# Side-chain swaps in a nanobody designed against a cupin protein

The target, a cupin domain-containing protein from an Actinomycetes bacterium: MTSYRLVDAADFEGRRKPVARELGARAVKLNQFDSQPGQGGHEHDERESGQEEVYVALRGSGVLRVDGEEVPLEPGRYVLVEPEATRQVVAGPEGLSYAVVGAVVESGS

The starting nanobody: QVQLAESGGGLVQAGGSLRLSCAASGRTSTLVVMGWFRQAPGKERDFVAGILVDSTLRYYADSVKGRFTITRDNYKNTLYLQMDSLKPEDTAVYYCKGYRVINPDGDTDDVWGQGTLVTVSS

In silico complex, binder last:
């Protein structure tokens, strides 16, 4: 038993890579998505989970739509999305590799 | 099926301007991305500029930012590339590229135009 676990993005197949789940993380949620040009996730919110999420571009570019507002998503930009906001990511003309880091927002923490 | 046809290429002096057009025909409602790529002699095909069809955002390669402007007409069937302040290194065959949705899951594939030659003389 070691004090760390690792996984490489190449260990996953498909668009969605459930990194934190594969690592066995207990408190932090992290998914990576590798999207083809024009490919997008479903429009959704995180009201029921109570999770805030940070969107991080790794390669390429795209758009993050939040409550109908377009936010350019590109490496070096970080976007916090509140649980109640409706969001969707769509990959730009060169595709988009991005990660979503999430955790439950707790009052009094 | 979607077909793309480029036009507007030609010979121009450095510092000059050209406007490229890409007319889309066929099942154009399936297009979700359109863009321009270029291939200089002996080089790979490189991204120049692109759009998401349902977005106001425009994407440009660093080498053309501030000089090239990508637009789409009101009926969304023709993509334009306005090329200003042209340089000899802009000499290339310019290709229109589209990505279209191929299934309900939102997967895409690409389609290419035939290309139009732009030559910038010094």
């Amino acid at each position: 038993m070691t004090s760390y676990r690792l996984v490489d993005a190449a260990d996953f197949e498909g668009r969605r890579k459930p990194v934190a789940r594969e690592l066995g993380a207990r408190a932090v949620k992290l998914n990576q998505f590798d999207s083809q040009p024009g490919q997008g996730g479903h429009e959704h919110d995180e009201r029921e989970s109570g999770q805030e999420e940070v969107y991080v571009a790794l390669r390429g570019s795209g758009v993050l739509r939040v409550d109908g507002e377009e936010v350019p998503l590109e490496p070096g930009r970080y976007v916090l999305v509140e649980p109640e906001a409706t969001r969707q990511v769509v990959a730009g003309p060169e595709g988009l590799s991005y990660a979503v880091v999430g955790a439950v927002v707790e009052s009094g923490s | 099926q979607v077909q793309l046809a480029e036009s507007g290429g030609g010979l121009v002096q450095a510092g000059g301007s050209l406007r490229l057009s890409c007319a889309a025909s066929g099942r154009t409602s399936t297009l979700v991305v359109m863009g321009w790529f270029r291939q200089a002699p002996g080089k790979e095909r490189d991204f120049v500029a692109g759009i998401l069809v349902d977005s106001t955002l425009r994407y440009y390669a660093d080498s053309v930012k501030g000089r090239f402007t990508i637009t789409r007409d009101n009926y969304k069937n023709t993509l334009y590339l306005q090329m200003d302040s042209l340089k000899p290194e802009d000499t290339a065959v310019y290709y229109c590229k589209g990505y279209r949705v191929i299934n309900p899951d939102g997967d895409t594939d690409d389609v290419w135009g035939q290309g139009t030659l732009v030559t910038v003389s010094s």

The nanobody's CDR2 loop lies against target strands bearing V63, R65, E70 and V90, while CDR1 and CDR3 meet the neighbouring target loops around P37 and P93. All structures and binding effects here are computed, not measured. Numbering is sequential along each chain, not by an antibody scheme. Every swap is in the binder, and each round is compared with the running best, initially the starting design.

## Round 1

Y59N replaces a CDR2 tyrosine that rests on target S61 and P93 and hydrogen-bonds to the G62 backbone. Y99A trims a CDR3 ring lying on target P37. Together they make for a worse predicted binder. N59 bonds to S61 instead, probably being too short to reach G62. A99 still meets P37, but the binder's D54 loses its salt bridge to target R65.

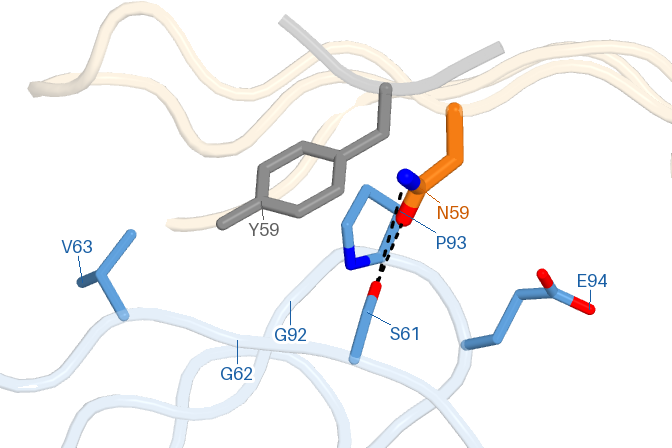
Y59N near target S61, G62 and P93, with the old side chain gray, the new one orange and target residues blue. In every panel, a dashed line is a polar contact in that particular model; the text follows the consensus of the predictions, so the two can differ.

## Round 2

D54N and T56P alter CDR2, where D54 pairs with target R65 and T56 hydrogen-bonds to target E70 through backbone and side chain. The variant is predicted to bind worse. Neutral N54 retains hydrogen bonding but no salt bridge, and proline, lacking both hydroxyl and backbone NH, only grazes E70. Either loss could be responsible.

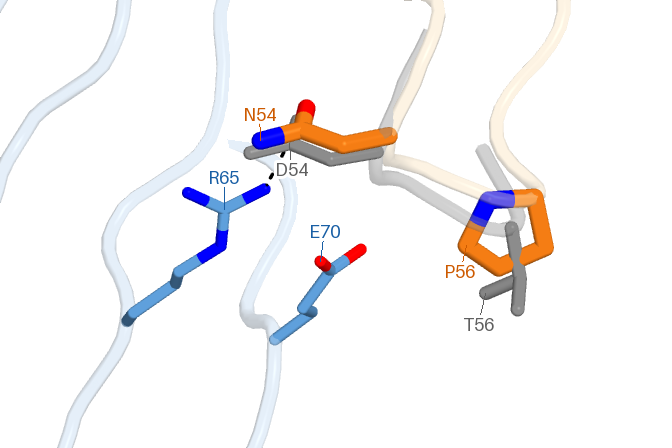
D54N and T56P beside target R65 and E70.

## Round 3

I51F enlarges a residue that just brushes target P93, and T56N replaces the partner of target E70. The result is much poorer predicted binding. F51 gains nothing, N56 finds no stable contact, and the D54 salt bridge disappears. As with proline, losing threonine's hold on E70 may contribute.

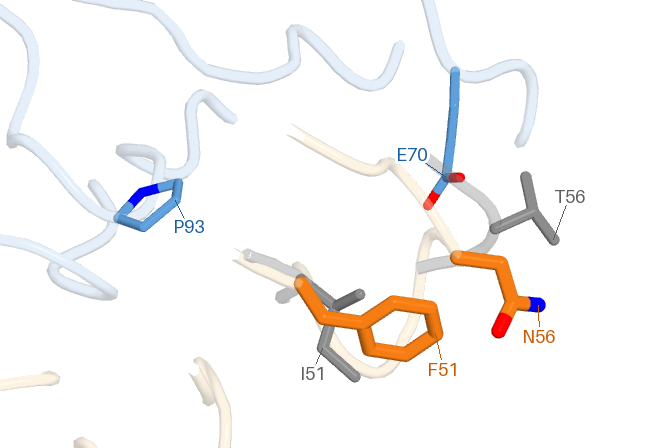
T56N and I51F with target E70 and P93.

## Round 4

G50L adds a side chain where glycine skims target P93. L52Y puts a ring in place of a leucine lying on target V63, V90 and G92. Predicted binding worsens sharply. No reliable complex emerges, so crowding by the larger residues is only a conjecture.

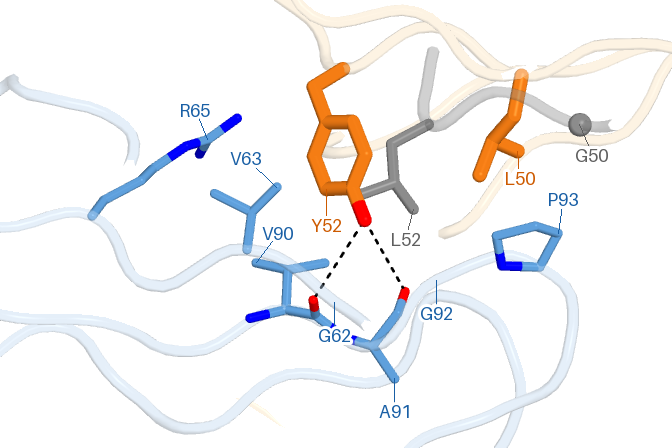
L52Y and G50L near target V63, V90, G92 and P93.

## Round 5

L57M changes the residue covering target V63 and P72, while Y59L removes the hydroxyl-bearing ring beside target G62. These swaps make for a far worse binder in the model. The placement is too uncertain to read contacts, but hydrophobicity alone seems insufficient for this pair.

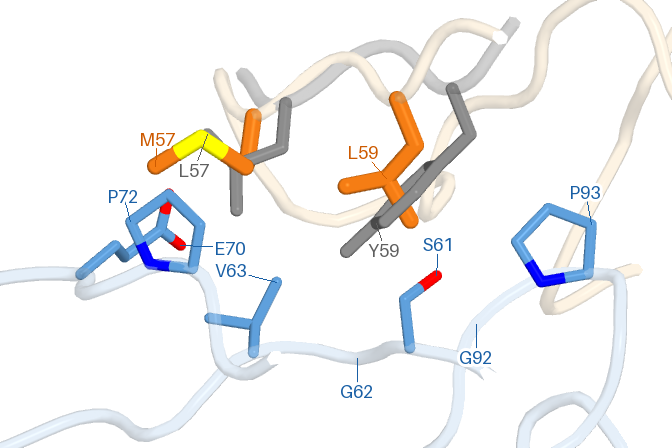
L57M and Y59L near target G62, V63 and P72.

## Round 6

Y59H shrinks the ring against target S61 and P93, and Y99D brings charge to the contact with target P37. This variant is expected to bind far worse. It has no dependable orientation; histidine's shorter reach and a carboxylate against nonpolar proline are both possible causes.

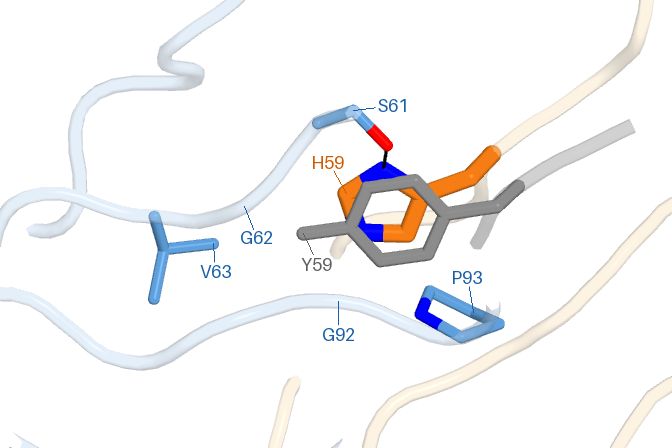
Y59H near target S61, G62 and P93.

## Round 7

V33A shortens a CDR1 valine touching target P37 and P93, and Y99W enlarges the ring on P37. The prediction is poorer binding. W99 reaches both prolines, but A33 leaves them and merely grazes G38, while the binder's L52 trades target V63 for A91. The larger ring apparently cannot make up for these changes.

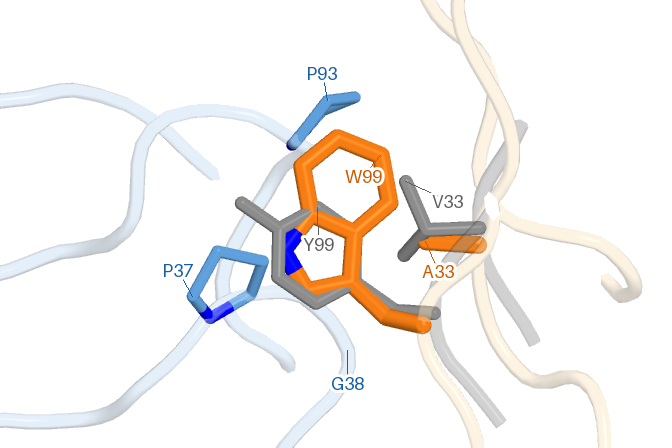
Y99W and V33A with target P37, G38 and P93.

## Round 8

V33Y and Y99W put larger residues at both positions facing target P37. Computed binding falls steeply, and no trustworthy arrangement is found. Only residue 33 differs from the preceding variant, so alongside W99, tyrosine fares worse than alanine, probably for lack of room.

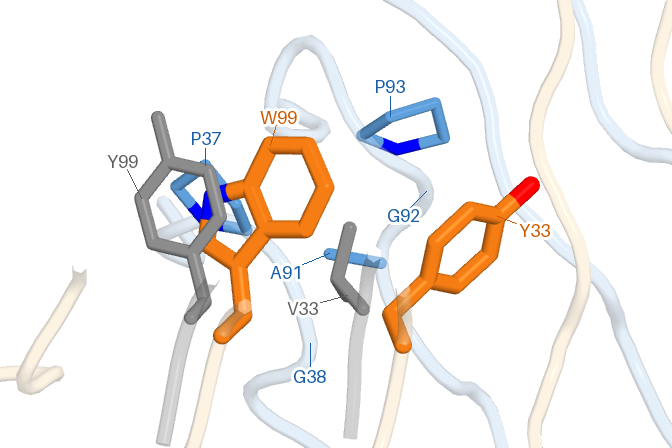
V33Y and Y99W near target P37 and P93.

## Round 9

G50E places an acid at the glycine skimming target P93, and Y59M replaces the tyrosine bonded to target G62. They make for a much worse predicted binder. With no credible complex, the cause is open, though glutamate brings bulk and charge, and methionine lacks tyrosine's hydroxyl.

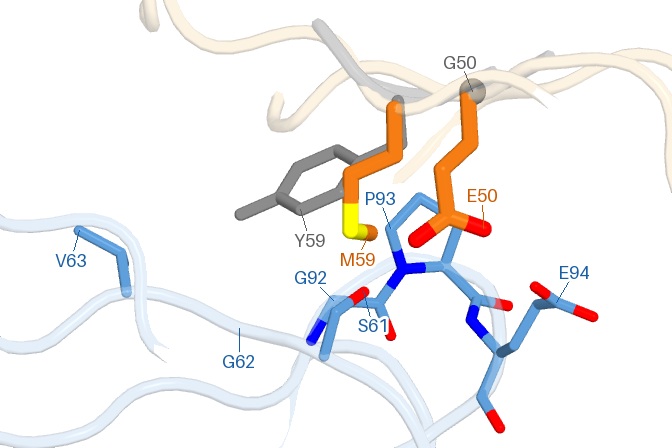
Y59M and G50E, laid onto the earlier design's pose, near target G62, P93 and E94.

## Round 10

L52I moves the branch point of the side chain on target V63, V90 and G92. D107E lengthens a CDR3 acid hydrogen-bonded to target Q39. The variant is predicted to bind better and becomes the running best. I52 keeps the same partners, while E107 hardly reaches Q39. Isoleucine may fit this nonpolar patch more snugly, but the contacts do not explain the gain.

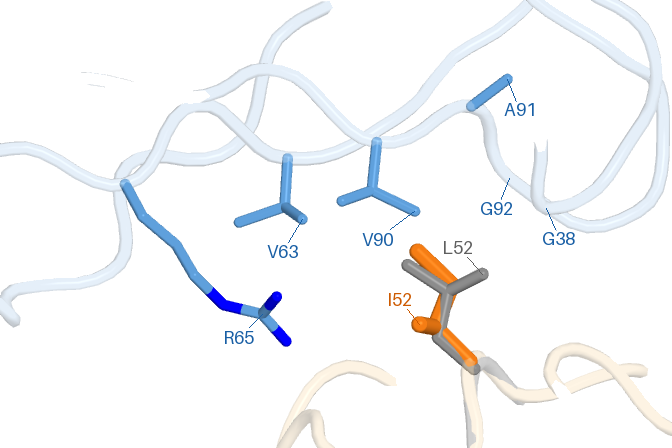
L52I against target V63, V90 and G92.

## Round 11

S55T adds a methyl group to a serine bonded to target E70. T108Q lengthens a residue that bonds to the target's P37 backbone and touches G38. Predicted binding improves, and both swaps join L52I and D107E in the running best. T55 only brushes R65 and E70, whereas Q108 lies against Q36 and Q39. The binder's I52 gains target G62, V101 gains G38, and P104 forms a backbone hydrogen bond with G40. A closer seating of CDR3 may outweigh the lost bonds.

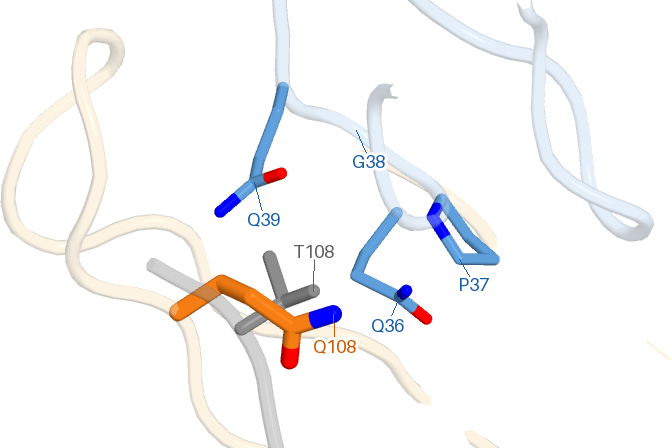
T108Q beside target Q36, P37, G38 and Q39.

## Round 12

V33S and Y99R change the valine on target P37 and P93 and the tyrosine on P37. Modelled binding worsens greatly. No convincing complex forms, plausibly because polar and charged groups make poor cover for proline rings.

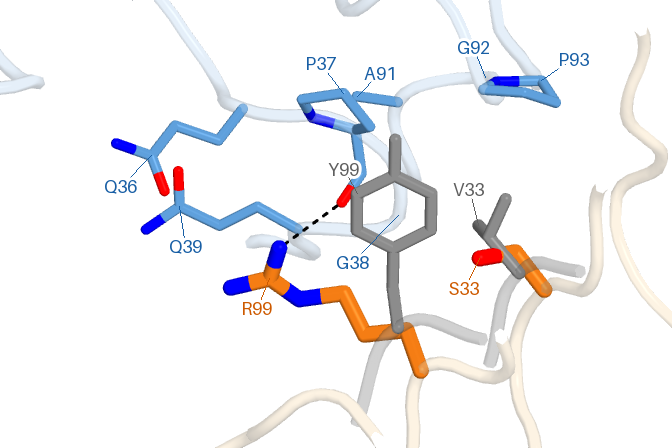
V33S and Y99R near target P37 and P93.

## Round 13

I52P replaces the residue on target G62, V63, V90 and G92, and T55I removes a hydroxyl near target R65 and E70. The pair makes for a far worse predicted binder. I55 reaches V63 and E70, but P52 only skims A91 and G92, and the new CDR3 contacts with G38 and G40 vanish. Proline probably leaves the patch underfilled.

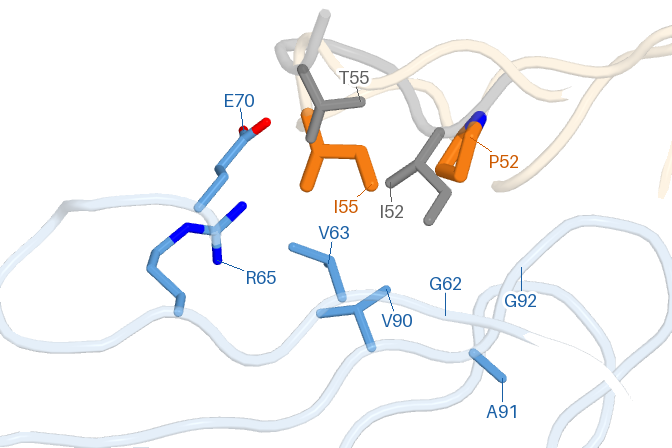
I52P and T55I with target V63, E70, V90 and G92.

## Round 14

Y59S and Y99M remove the rings beside target G62 and P37, respectively. The variant is computed to bind much worse. M99 still meets P37, but the binder's V33 no longer does. S59, like asparagine earlier, bonds to S61 and misses G62, again suggesting that reach matters.

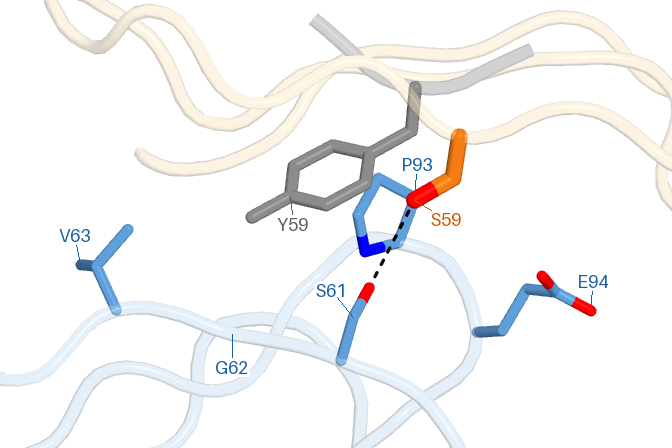
Y59S near target S61, G62 and P93.

## Round 15

G50A adds a methyl group at the glancing contact with target P93, and L57I reshapes the residue on target V63 and P72. The outcome is far poorer predicted binding. A50 presses on P93, I57 loses P72, and the binder's V33, F47 and I52 lose target P37, E94 and V90, respectively. Even a methyl may displace the binder, although I57 could equally be responsible.

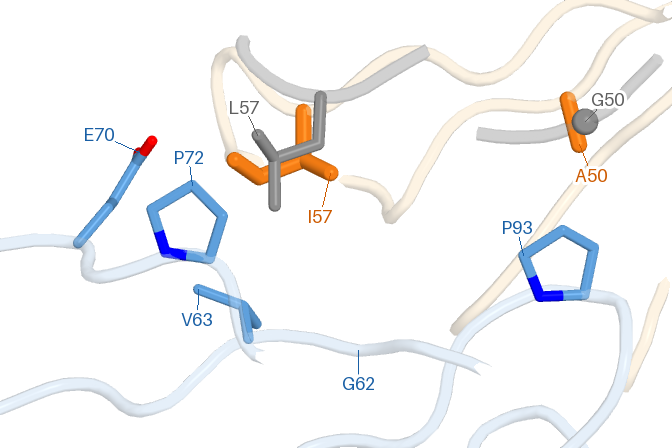
L57I and G50A with target V63, P72 and P93.

## Round 16

V32S makes a CDR1 contact with target G38 polar, and Y99L replaces the ring on target P37. Predicted binding drops markedly. S32 bonds to the G38 backbone and L99 touches P37 and G38, yet the binder's V33, V101 and P104 lose their contacts with P37, G38 and G40, respectively. The local gains seem to cost the wider fit.

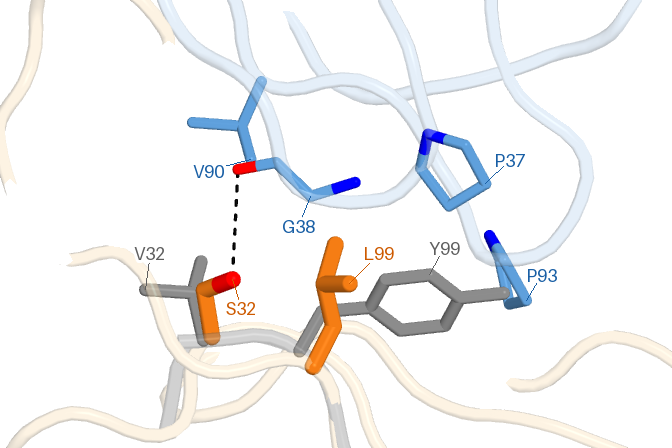
Y99L and V32S beside target P37 and G38.

## Round 17

V33N changes the valine on target P37 and P93. D105R reverses the charge of a CDR3 aspartate that forms a salt bridge with target R15 and hydrogen-bonds to H42. These swaps make for a much worse predicted binder. N33 bonds to the A91 and G92 backbone but leaves P37. R105 holds no lasting contact, and the binder's P104 loses its backbone bonds to G40 and G41. Repulsion from R15 is a likely contributor.

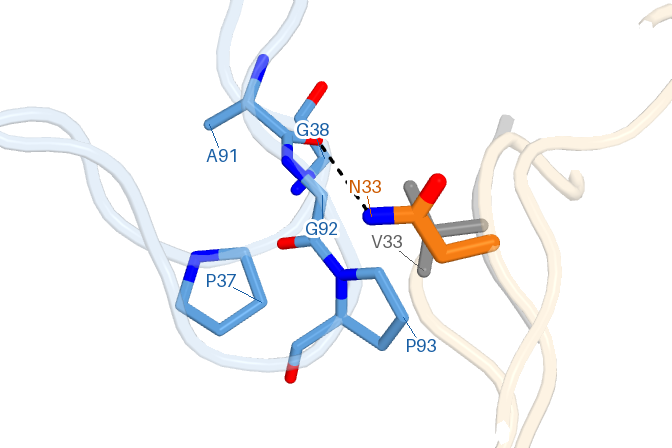
V33N near target P37, A91, G92 and P93.

## What the target asks of a binder

The best design overall comes from round 11. It carries L52I, S55T, D107E and T108Q, has a confidently modelled interface, and is predicted to bind better than the start.

Its sequence: QVQLAESGGGLVQAGGSLRLSCAASGRTSTLVVMGWFRQAPGKERDFVAGIIVDTTLRYYADSVKGRFTITRDNYKNTLYLQMDSLKPEDTAVYYCKGYRVINPDGEQDDVWGQGTLVTVSS

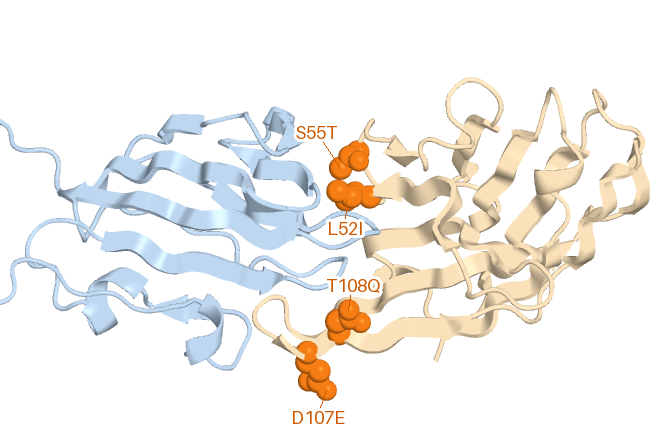
The final complex, with the target pale blue, the binder pale orange and side chains that differ from the start as orange spheres.

Because swaps come in pairs, single-residue preferences remain inferences. On the target's strands, the predictions favor branched nonpolar binder residues, I52 over V63 and V90 and L57 over V63 and P72, with T56 donating hydrogen bonds to E70. Around the target's P37, G38 and P93, they favor compact valines at binder positions 32 and 33, F47 on P93, Y99 on P37, and Y59 reaching the G62 backbone.

In CDR3, they favor an acid at 105 facing target R15, the P104 backbone paired with G40 and G41, and Q108 along Q36 and Q39. The hydrogen bonds of the original S55, D107 and T108 side chains appear dispensable.

The predictions discourage any side chain at binder position 50, proline or an aromatic ring at 52, positive charge at 105, and replacement of V33, Y59 or Y99, since an added local contact repeatedly fails to offset a disturbed fit elsewhere.